Interviewer: The target is the HicB-like antitoxin of toxin-antitoxin system domain-containing protein from Rhodobacterales, possibly just one domain of it.

Target sequence: MPLQYPFVATPDGDGFLITCPDLPEVTSDADTLDDAAARAADAIEEAIAGRMASFEDIPRPSAGADMCDPLDPYLSIKVSLFWTLHDRQETRAGLARLLGWHRNSVDRLFMPRHATKLDQFSAAFSALGARLDFEVRPG

Starting 65-residue minibinder: GRRYDYARFFWRSSRRGNIVRYEFILTFFDADDVPRERQKLVVDVLDGDDKIALDAALAVARARL

Here is the predicted structure of the unmutated complex.
Amino acid sequence: MPLQYPFVATPDGDGFLITCPDLPEVTSDADTLDDAAARAADAIEEAIAGRMASFEDIPRPSAGADMCDPLDPYLSIKVSLFWTLHDRQETRAGLARLLGWHRNSVDRLFMPRHATKLDQFSAAFSALGARLDFEVRPG
Amino acid sequence: GRRYDYARFFWRSSRRGNIVRYEFILTFFDADDVPRERQKLVVDVLDGDDKIALDAALAVARARL
């Protein structure tokens, strides 16, 4: 399932102020409403990447009428893994022990700009008693 | 052909020399969340490329939705 968050576009001067109710640090702008969903996605990705880099809580998306464009698929998988780790009340050190990996290899799973291979994701989800599944819906 | 409401899939991969084999299991659902059809897709990619394999699986899924 593509990861999407709700946003709010508020008229501001000649354009729109973009905010995200789930991520208070998100502040962006758009020239038109047609651009708003994409602008929101860009800002939301930066906020999520920042939270993941600091290993801070990443809230799940609320329901909303205006949803951002789908986030980057690799970041979305990393967020899903982040949530799975926390749902299982597991730490990165614990995951490293479960996998038999060096701690640095586990840390890279949660580095937003690191290109993690799909088999590494699959192994990590499996070690946590989960499975990486994709869901596809028509537009 | 029949259109479904959504699909789910997962995969496994294995490397044999310079080839990575991606095996996808796709399951297609109606709105009632009951699985209606399963399809296996195998994609062999020289030197591996997760995006090529994933794009193939997405294309197969979307053709049935």
């Amino acid at each position: 399932m593509p990861l999407q968050y709700p946003f709010v576009a508020t008229p501001d001067g000649d354009g729109f102020l973009i905010t995200c109710p789930d991520l208070p640090e998100v502040t962006s702008d758009a020239d038109t409403l047609d651009d708003a969903a994409a602008r929101a996605a860009d800002a939301i990705e930066e906020a999520i990447a920042g939270r993941m880099a600091s290993f801070e809580d990443i809230p799940r998306p609320s329901a909303g009428a205006d949803m951002c464009d789908p986030l980057d698929p690799y970041l979305s998988i990393k967020v899903s893994l982040f949530w799975t780790l926390h749902d299982r009340q597991e730490t990165r050190a614990g995951l490293a022990r479960l996998l038999g990996w060096h701690r640095n290899s586990v840390d890279r799973l949660f580095m937003p700009r690191h290109a993690t291979k799909l088999d590494q994701f699959s192994a990590a989800f499996s070690a946590l008693g989960a499975r990486l599944d994709f869901e596809v819906r028509p537009g | 052909g029949r259109r479904y409401d959504y699909a789910r899939f997962f995969w496994r991969s294995s490397r044999r020399g310079n080839i990575v084999r991606y095996e996808f299991i796709l399951t297609f659902f109606d709105a009632d969340d009951v699985p209606r059809e399963r399809q296996k897709l195998v994609v062999d990619v020289l030197d591996g490329d997760d995006k090529i394999a994933l794009d193939a699986a997405l294309a197969v899924a979307r053709a049935r939705l």

How does this design sit?

Designer: It has three strands and a helix, but cannot be placed on the target with any confidence. All the structures and binding outcomes here are computed, and none comes from an experiment.

Interviewer: We begin with the binder edits Arg8Met, Asp50Met, Lys51Asp and Leu65Ile. Is their effect on affinity enhancing, neutral or detrimental?

Designer: Detrimental, as predicted, so the starting design stays. They remove charges from the first strand and the helix, reverse another helix charge and reshape the terminal side chain. Neither version docks reliably, so contacts cannot explain the loss.

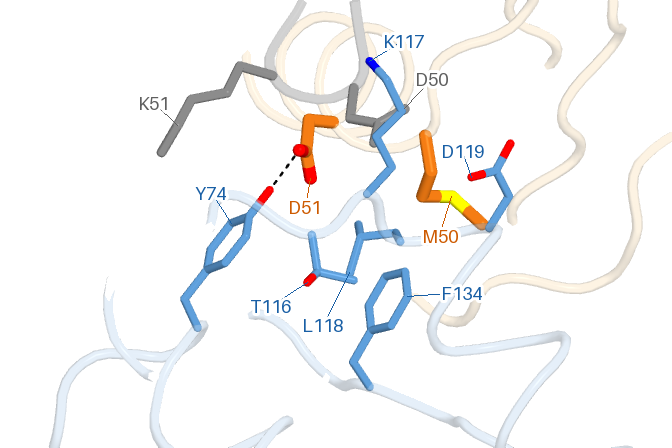
Binder edits Asp50Met and Lys51Asp, with old side chains gray, new ones orange, and target residues, including Tyr74, Lys117 and Leu118, blue. The close-ups each come from a single predicted structure, whose polar contacts are dashed; the text counts only contacts that most of the models share.

Interviewer: If we swap in Ile52Ala, does the binder hold on any differently?

Designer: Yes, it is predicted to hold on better, and becomes the best design so far. There is now a credible pose, though Ala52, in the helix, makes no lasting target contact. Alanine is smaller than isoleucine and favors helices, so it may help the binder's own fold.

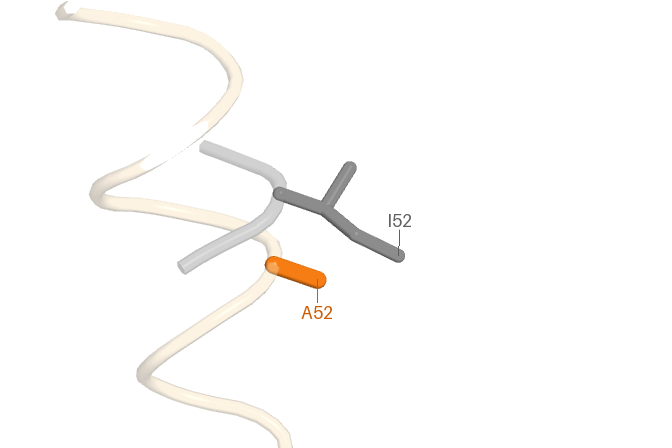
Binder edit Ile52Ala, with no target residue close enough to draw.

Interviewer: Would you expect Phe10Trp to help it engage the target?

Designer: No, predicted engagement is about the same, and Phe10 stays. Either ring on the first strand rests against target Arg131. The variant also loses the hydrogen bond from binder Trp11 to the backbone of target Leu118, without an evident net cost.

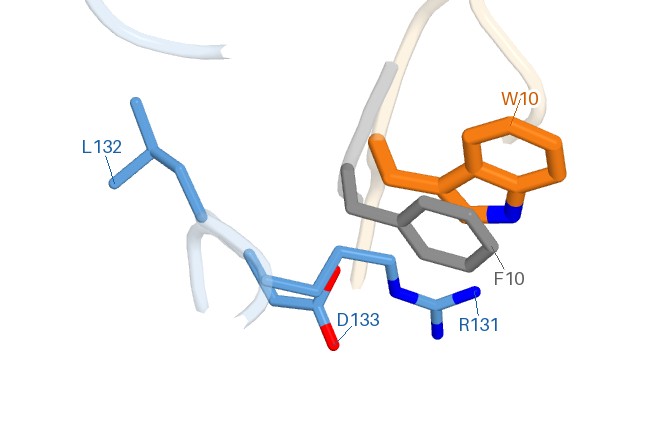
Binder edit Phe10Trp beside target Arg131, Leu132 and Asp133.

Interviewer: Assume Val20Ile is introduced. Is binding predicted to drop?

Designer: No, it is predicted to rise, and the edit is kept. On the second strand, valine has no stable target contact, while the longer isoleucine grazes target Asp119. Binder Arg8 also loses its salt bridge to target Asp133, so the contacts do not readily explain the gain.

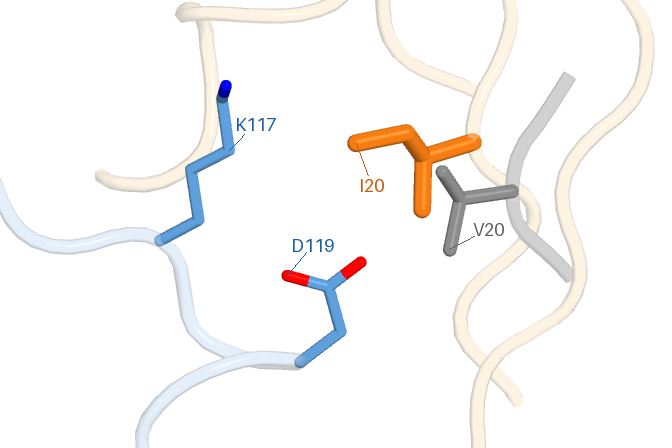
Binder edit Val20Ile beside target Lys117 and Asp119.

Interviewer: Do Tyr6Ile, Phe9Trp, Asp50Glu and Leu54Met together improve binding?

Designer: No, they are a large predicted regression, with no reliable pose. In the best design so far, binder Tyr6 lies against target Glu135 and Arg137. Binder Phe9 shares a backbone hydrogen bond with target Phe134 and packs against it and Val136. From the helix, Asp50 meets target Lys117 and Leu118, and Leu54 meets target Tyr74. Both contact surfaces change, so no single edit takes the blame.

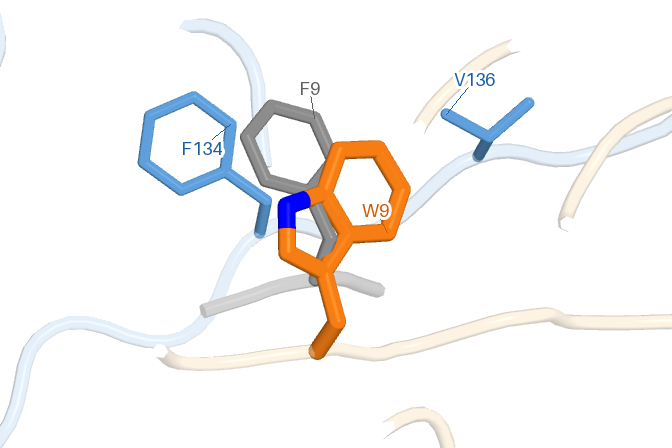
Binder edit Phe9Trp beside target Phe134 and Val136.

Interviewer: How would you classify Trp11Gly, Ser13Leu and Asp50Val?

Designer: As strongly detrimental in the prediction, leaving the binder's placement uncertain. Beforehand, binder Trp11 and Asp50 both touch target Leu118 and hydrogen-bond to its backbone, while binder Ser13 skims target Asp119. Glycine removes a large ring from the first strand, and valine's side chain cannot hydrogen-bond, so the grip around target Leu118 plausibly fails.

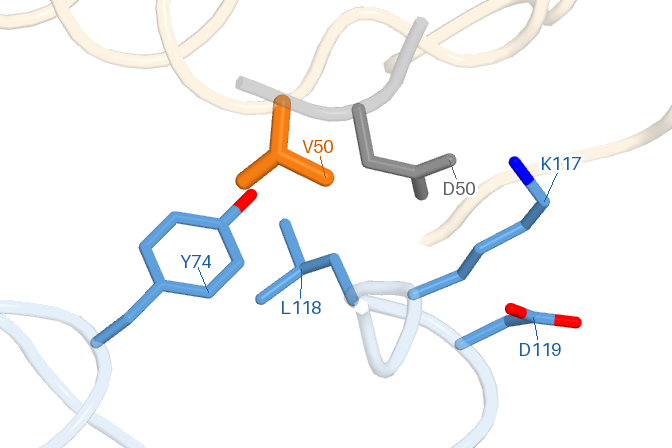
Binder edit Asp50Val beside target Tyr74, Lys117, Leu118 and Asp119.

Interviewer: With Ala7Leu, Phe10Glu and Asp50Glu swapped in, does the hold change?

Designer: Yes, the modelled hold is far weaker, and no dependable pose remains. Binder Ala7 normally pairs backbone to backbone with target Val136, where leucine might crowd the fit. Glu10 could in principle attract target Arg131, but gives up the ring resting there. Glu50 keeps its charge but reaches farther, possibly spoiling the bond to target Leu118. These effects cannot be separated.

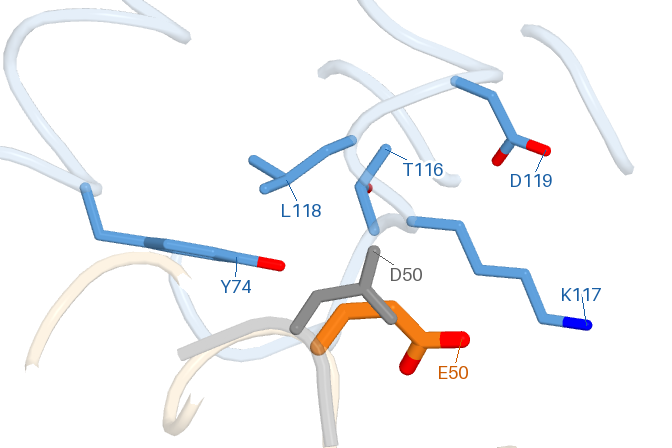
Binder edit Asp50Glu with target residues including Lys117, Leu118 and Asp119.

Interviewer: Should Gly1Met, Phe29Tyr and Leu46Glu help engagement?

Designer: Yes, they are predicted to help, and all carry forward. They sit at the binder's amino terminus and on its second and third strands, with no persistent target contact before or after. An effect on the fold is possible, but the interface offers no explanation.

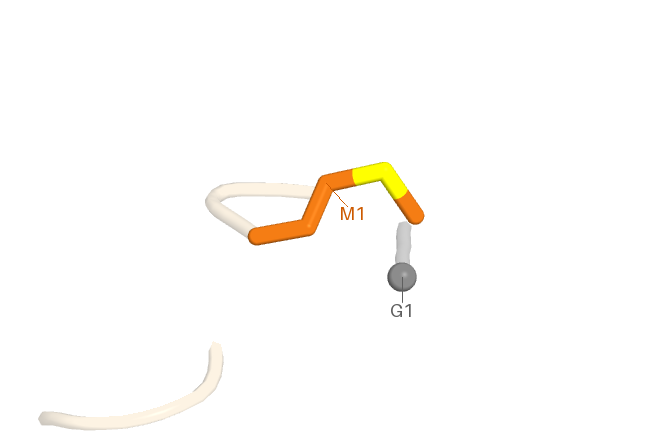
Binder edit Gly1Met, with the old binder laid onto the new pose and no target residue near enough to draw.

Interviewer: Suppose Phe10Trp, Trp11Phe and Ser13Ala go in. Does predicted binding drop?

Designer: Yes, it is predicted to drop. Binder Trp10 still meets target Arg131, Ala13 rests on target Asp119, and Phe11 adds target Ser122 and Phe134 to that position's contacts. But phenylalanine lacks tryptophan's ring NH, and the hydrogen bond to target Leu118 disappears. Binder Tyr22 also lets go of target Asp119, and binder Phe24 of target Leu118. The new packing apparently fails to compensate.

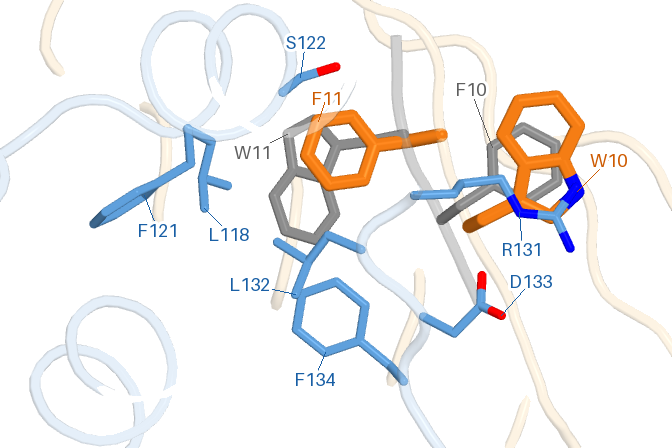
Binder edits Trp11Phe and Phe10Trp with target residues including Leu118, Ser122, Arg131 and Phe134.

Interviewer: Is Phe10Trp alone an improvement on the best design so far?

Designer: No, it is a predicted regression. Both rings lie against target Arg131, so the contacts do not show why. The edit is neutral in the earlier background and harmful in this one, which means the previous step's loss cannot simply be assigned to Trp11Phe.

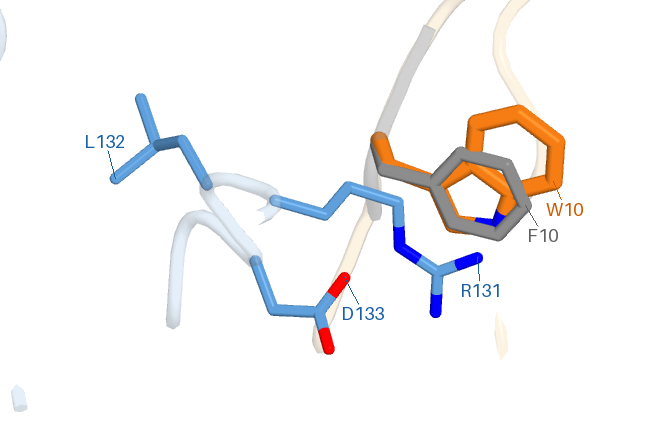
Binder edit Phe10Trp with target Arg131, Leu132 and Asp133.

Interviewer: Take Arg12Glu, Val43Ile, Asp55Ala and Ala57Val. Enhancing, neutral or detrimental?

Designer: Enhancing, by prediction, and this becomes the best design so far. These positions, on the first and third strands and the helix, keep no regular target contact in either version. Elsewhere, binder Trp11 gains packing with target Ser122, and binder Leu58 with target Val136. Binder Arg15 also no longer sits near the like charge of target Lys117. Together the edits may adjust how the binder seats itself.

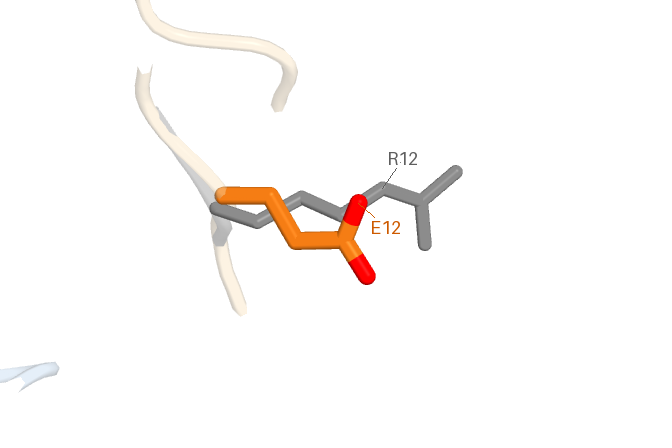
Binder edit Arg12Glu, with no target residue within drawing range.

Interviewer: Does swapping in Ile25Phe alter the hold?

Designer: Not really; the computed hold is much as before, so Ile25 stays. Neither side chain at this second-strand position settles against the target, so the aromatic ring seems to have nothing to add.

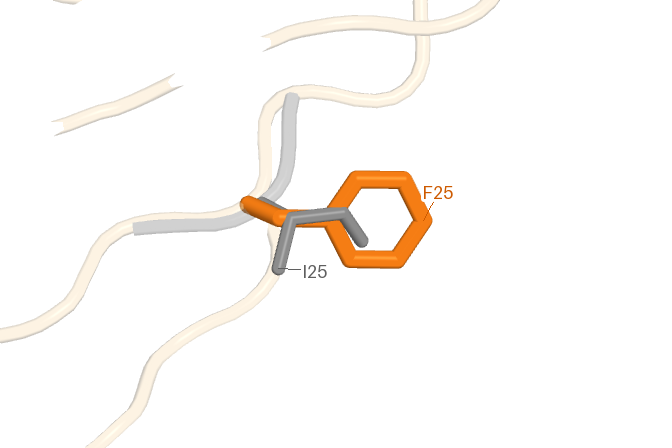
Binder edit Ile25Phe, with no target residue close enough to show.

Interviewer: Would you expect Asp5Asn, Arg8Leu and Leu54Phe to help?

Designer: No, they are expected to hinder engagement severely. Binder position 5 only brushes the target either way. Leu8 reaches target Val136 but forfeits arginine's salt bridge with target Glu135. Binder Leu54 fits against target Pro73, Tyr74 and Ile77, whereas phenylalanine keeps Ile77 and shifts to Leu118 and Phe134. Binder Lys51 also loses target Tyr74, and binder Tyr22 its hydrogen bond to target Leu118. Lost charge pairing and added bulk may both contribute.

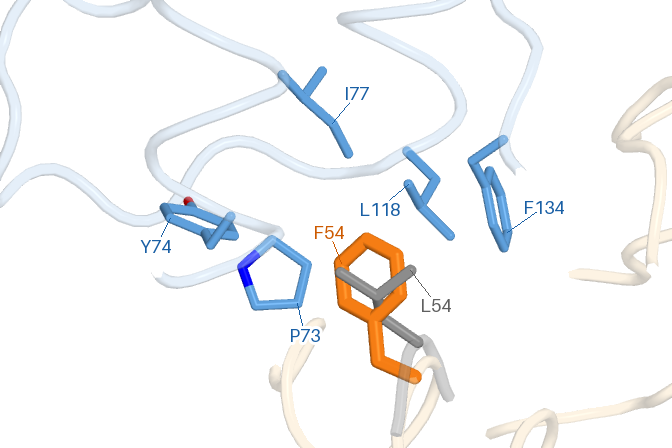
Binder edit Leu54Phe among target Pro73, Tyr74, Ile77, Leu118 and Phe134.

Interviewer: Assume Ala7Arg, Asp50Glu, Leu54Gln and Leu58Tyr. Is binding predicted to fall?

Designer: Yes, it is predicted to fall steeply, with no trustworthy pose. Binder Leu54 and Leu58 normally cover a hydrophobic patch of target Pro73, Tyr74, Ile77, Phe134 and Val136. Polar glutamine and bulky tyrosine probably suit it poorly. However, the other edits alter residues that hydrogen-bond to the backbone of target Val136 and Leu118, and could matter as much.

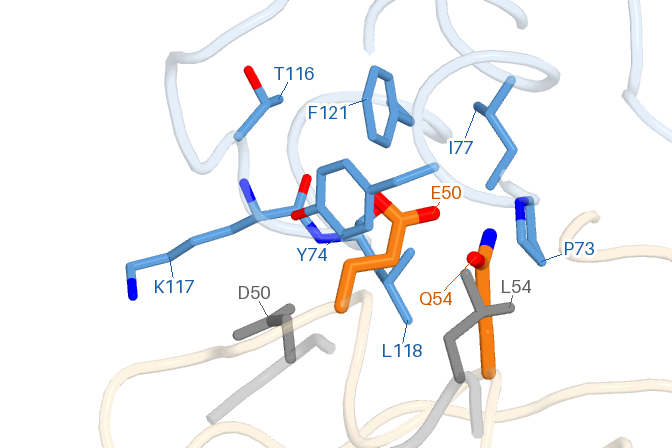
Binder edits Asp50Glu and Leu54Gln, laid onto the earlier design's pose, with target residues including Tyr74, Ile77, Lys117 and Leu118.

Interviewer: Do Ile19Val, Ala31Glu and Lys40Arg represent an improvement?

Designer: No, predicted binding is neither better nor worse, and they are not kept. The strand edits at 19 and 40 are conservative, and Glu31 adds a charge to a loop. None of these positions has a sustained target contact before or after, which fits the result.

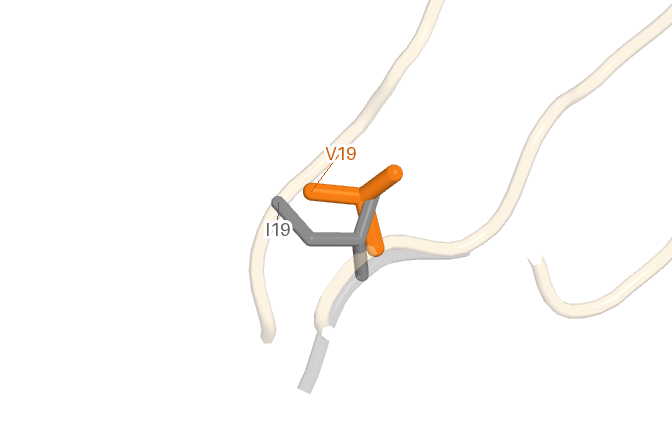
Binder edit Ile19Val, with no target residue near enough to appear.

Interviewer: How do you classify Phe10Trp, Ser13Tyr, Ile20Tyr and Lys51Phe?

Designer: As highly detrimental to predicted affinity. The larger rings do add packing: Trp10 reaches target Asp133, both tyrosines press on target Asp119, and Phe51 touches target Leu118 as well as Tyr74. Binder Arg8 even gains a salt bridge to target Asp133. But binder Trp11 and Tyr22 lose their hydrogen bonds to the backbone of target Leu118, with Trp11 bonding to target Ser122 instead. The bulk may displace interactions worth more than those it creates.

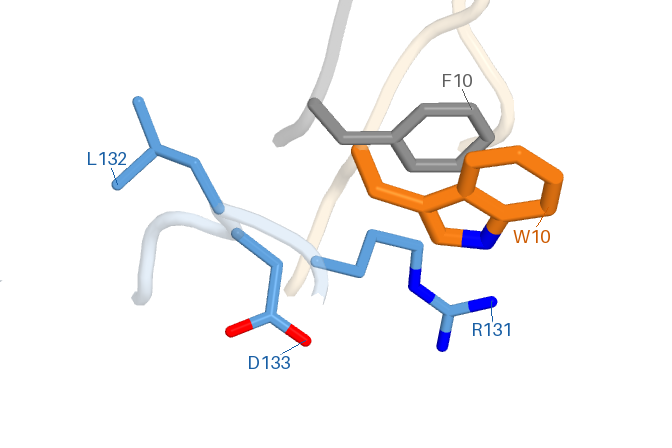
Binder edit Phe10Trp next to target Arg131, Leu132 and Asp133.

Interviewer: If we swap in Val34Thr, does it hold on differently?

Designer: Not really; the predicted hold is about the same, and Val34 stays. Threonine is similar in size but more polar, and neither residue in this binder loop makes a lasting target contact.

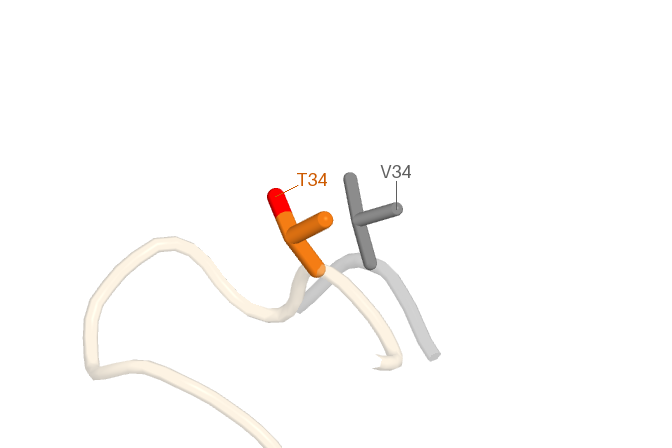
Binder edit Val34Thr, with no target residue close enough to draw.

Interviewer: Which design is best overall?

Designer: The one carrying Ile52Ala, Val20Ile, Gly1Met, Phe29Tyr, Leu46Glu, Arg12Glu, Val43Ile, Asp55Ala and Ala57Val. It is predicted to bind far better than the start, and its interface is modelled with confidence.

Final sequence: MRRYDYARFFWESSRRGNIIRYEFILTFYDADDVPRERQKLVIDVEDGDDKAALAAVLAVARARL

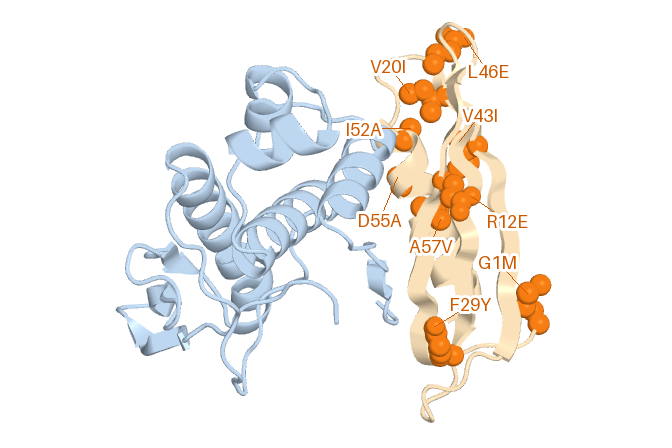
The whole final complex, with the target pale blue, the binder pale orange and side chains that differ from the start as orange spheres.

Interviewer: So what does this target want from a binder?

Designer: The predictions favor a strand that pairs with the target's own, through backbone hydrogen bonds from binder Ala7 and Phe9 to target Val136 and Phe134. Aromatic side chains at binder positions 6, 9 and 10 pack along that stretch, and binder Arg8 supplies a positive charge for target Glu135.

Around target Leu118, they favor side chains that can both pack and hydrogen-bond to its backbone: binder Trp11, Tyr22 and Asp50, with Phe24 adding nonpolar contact. Nearby, binder Arg15 pairs with target Asp119, and binder Asp47 with target Lys117. On the binder's helix, Leu54 and Leu58 cover the hydrophobic patch and Lys51 lies against target Tyr74, while Ala61 and the terminal Leu65 meet target Val136.

They disfavor variants that replace binder Asp50, Leu54 or Trp11, or crowd the interface with larger rings, though that evidence comes from combined edits. Tryptophan at binder position 10 is neutral at best. Every predicted gain comes from positions with little or no target contact, so the favored course is to preserve the contact residues and refine the scaffold that holds them.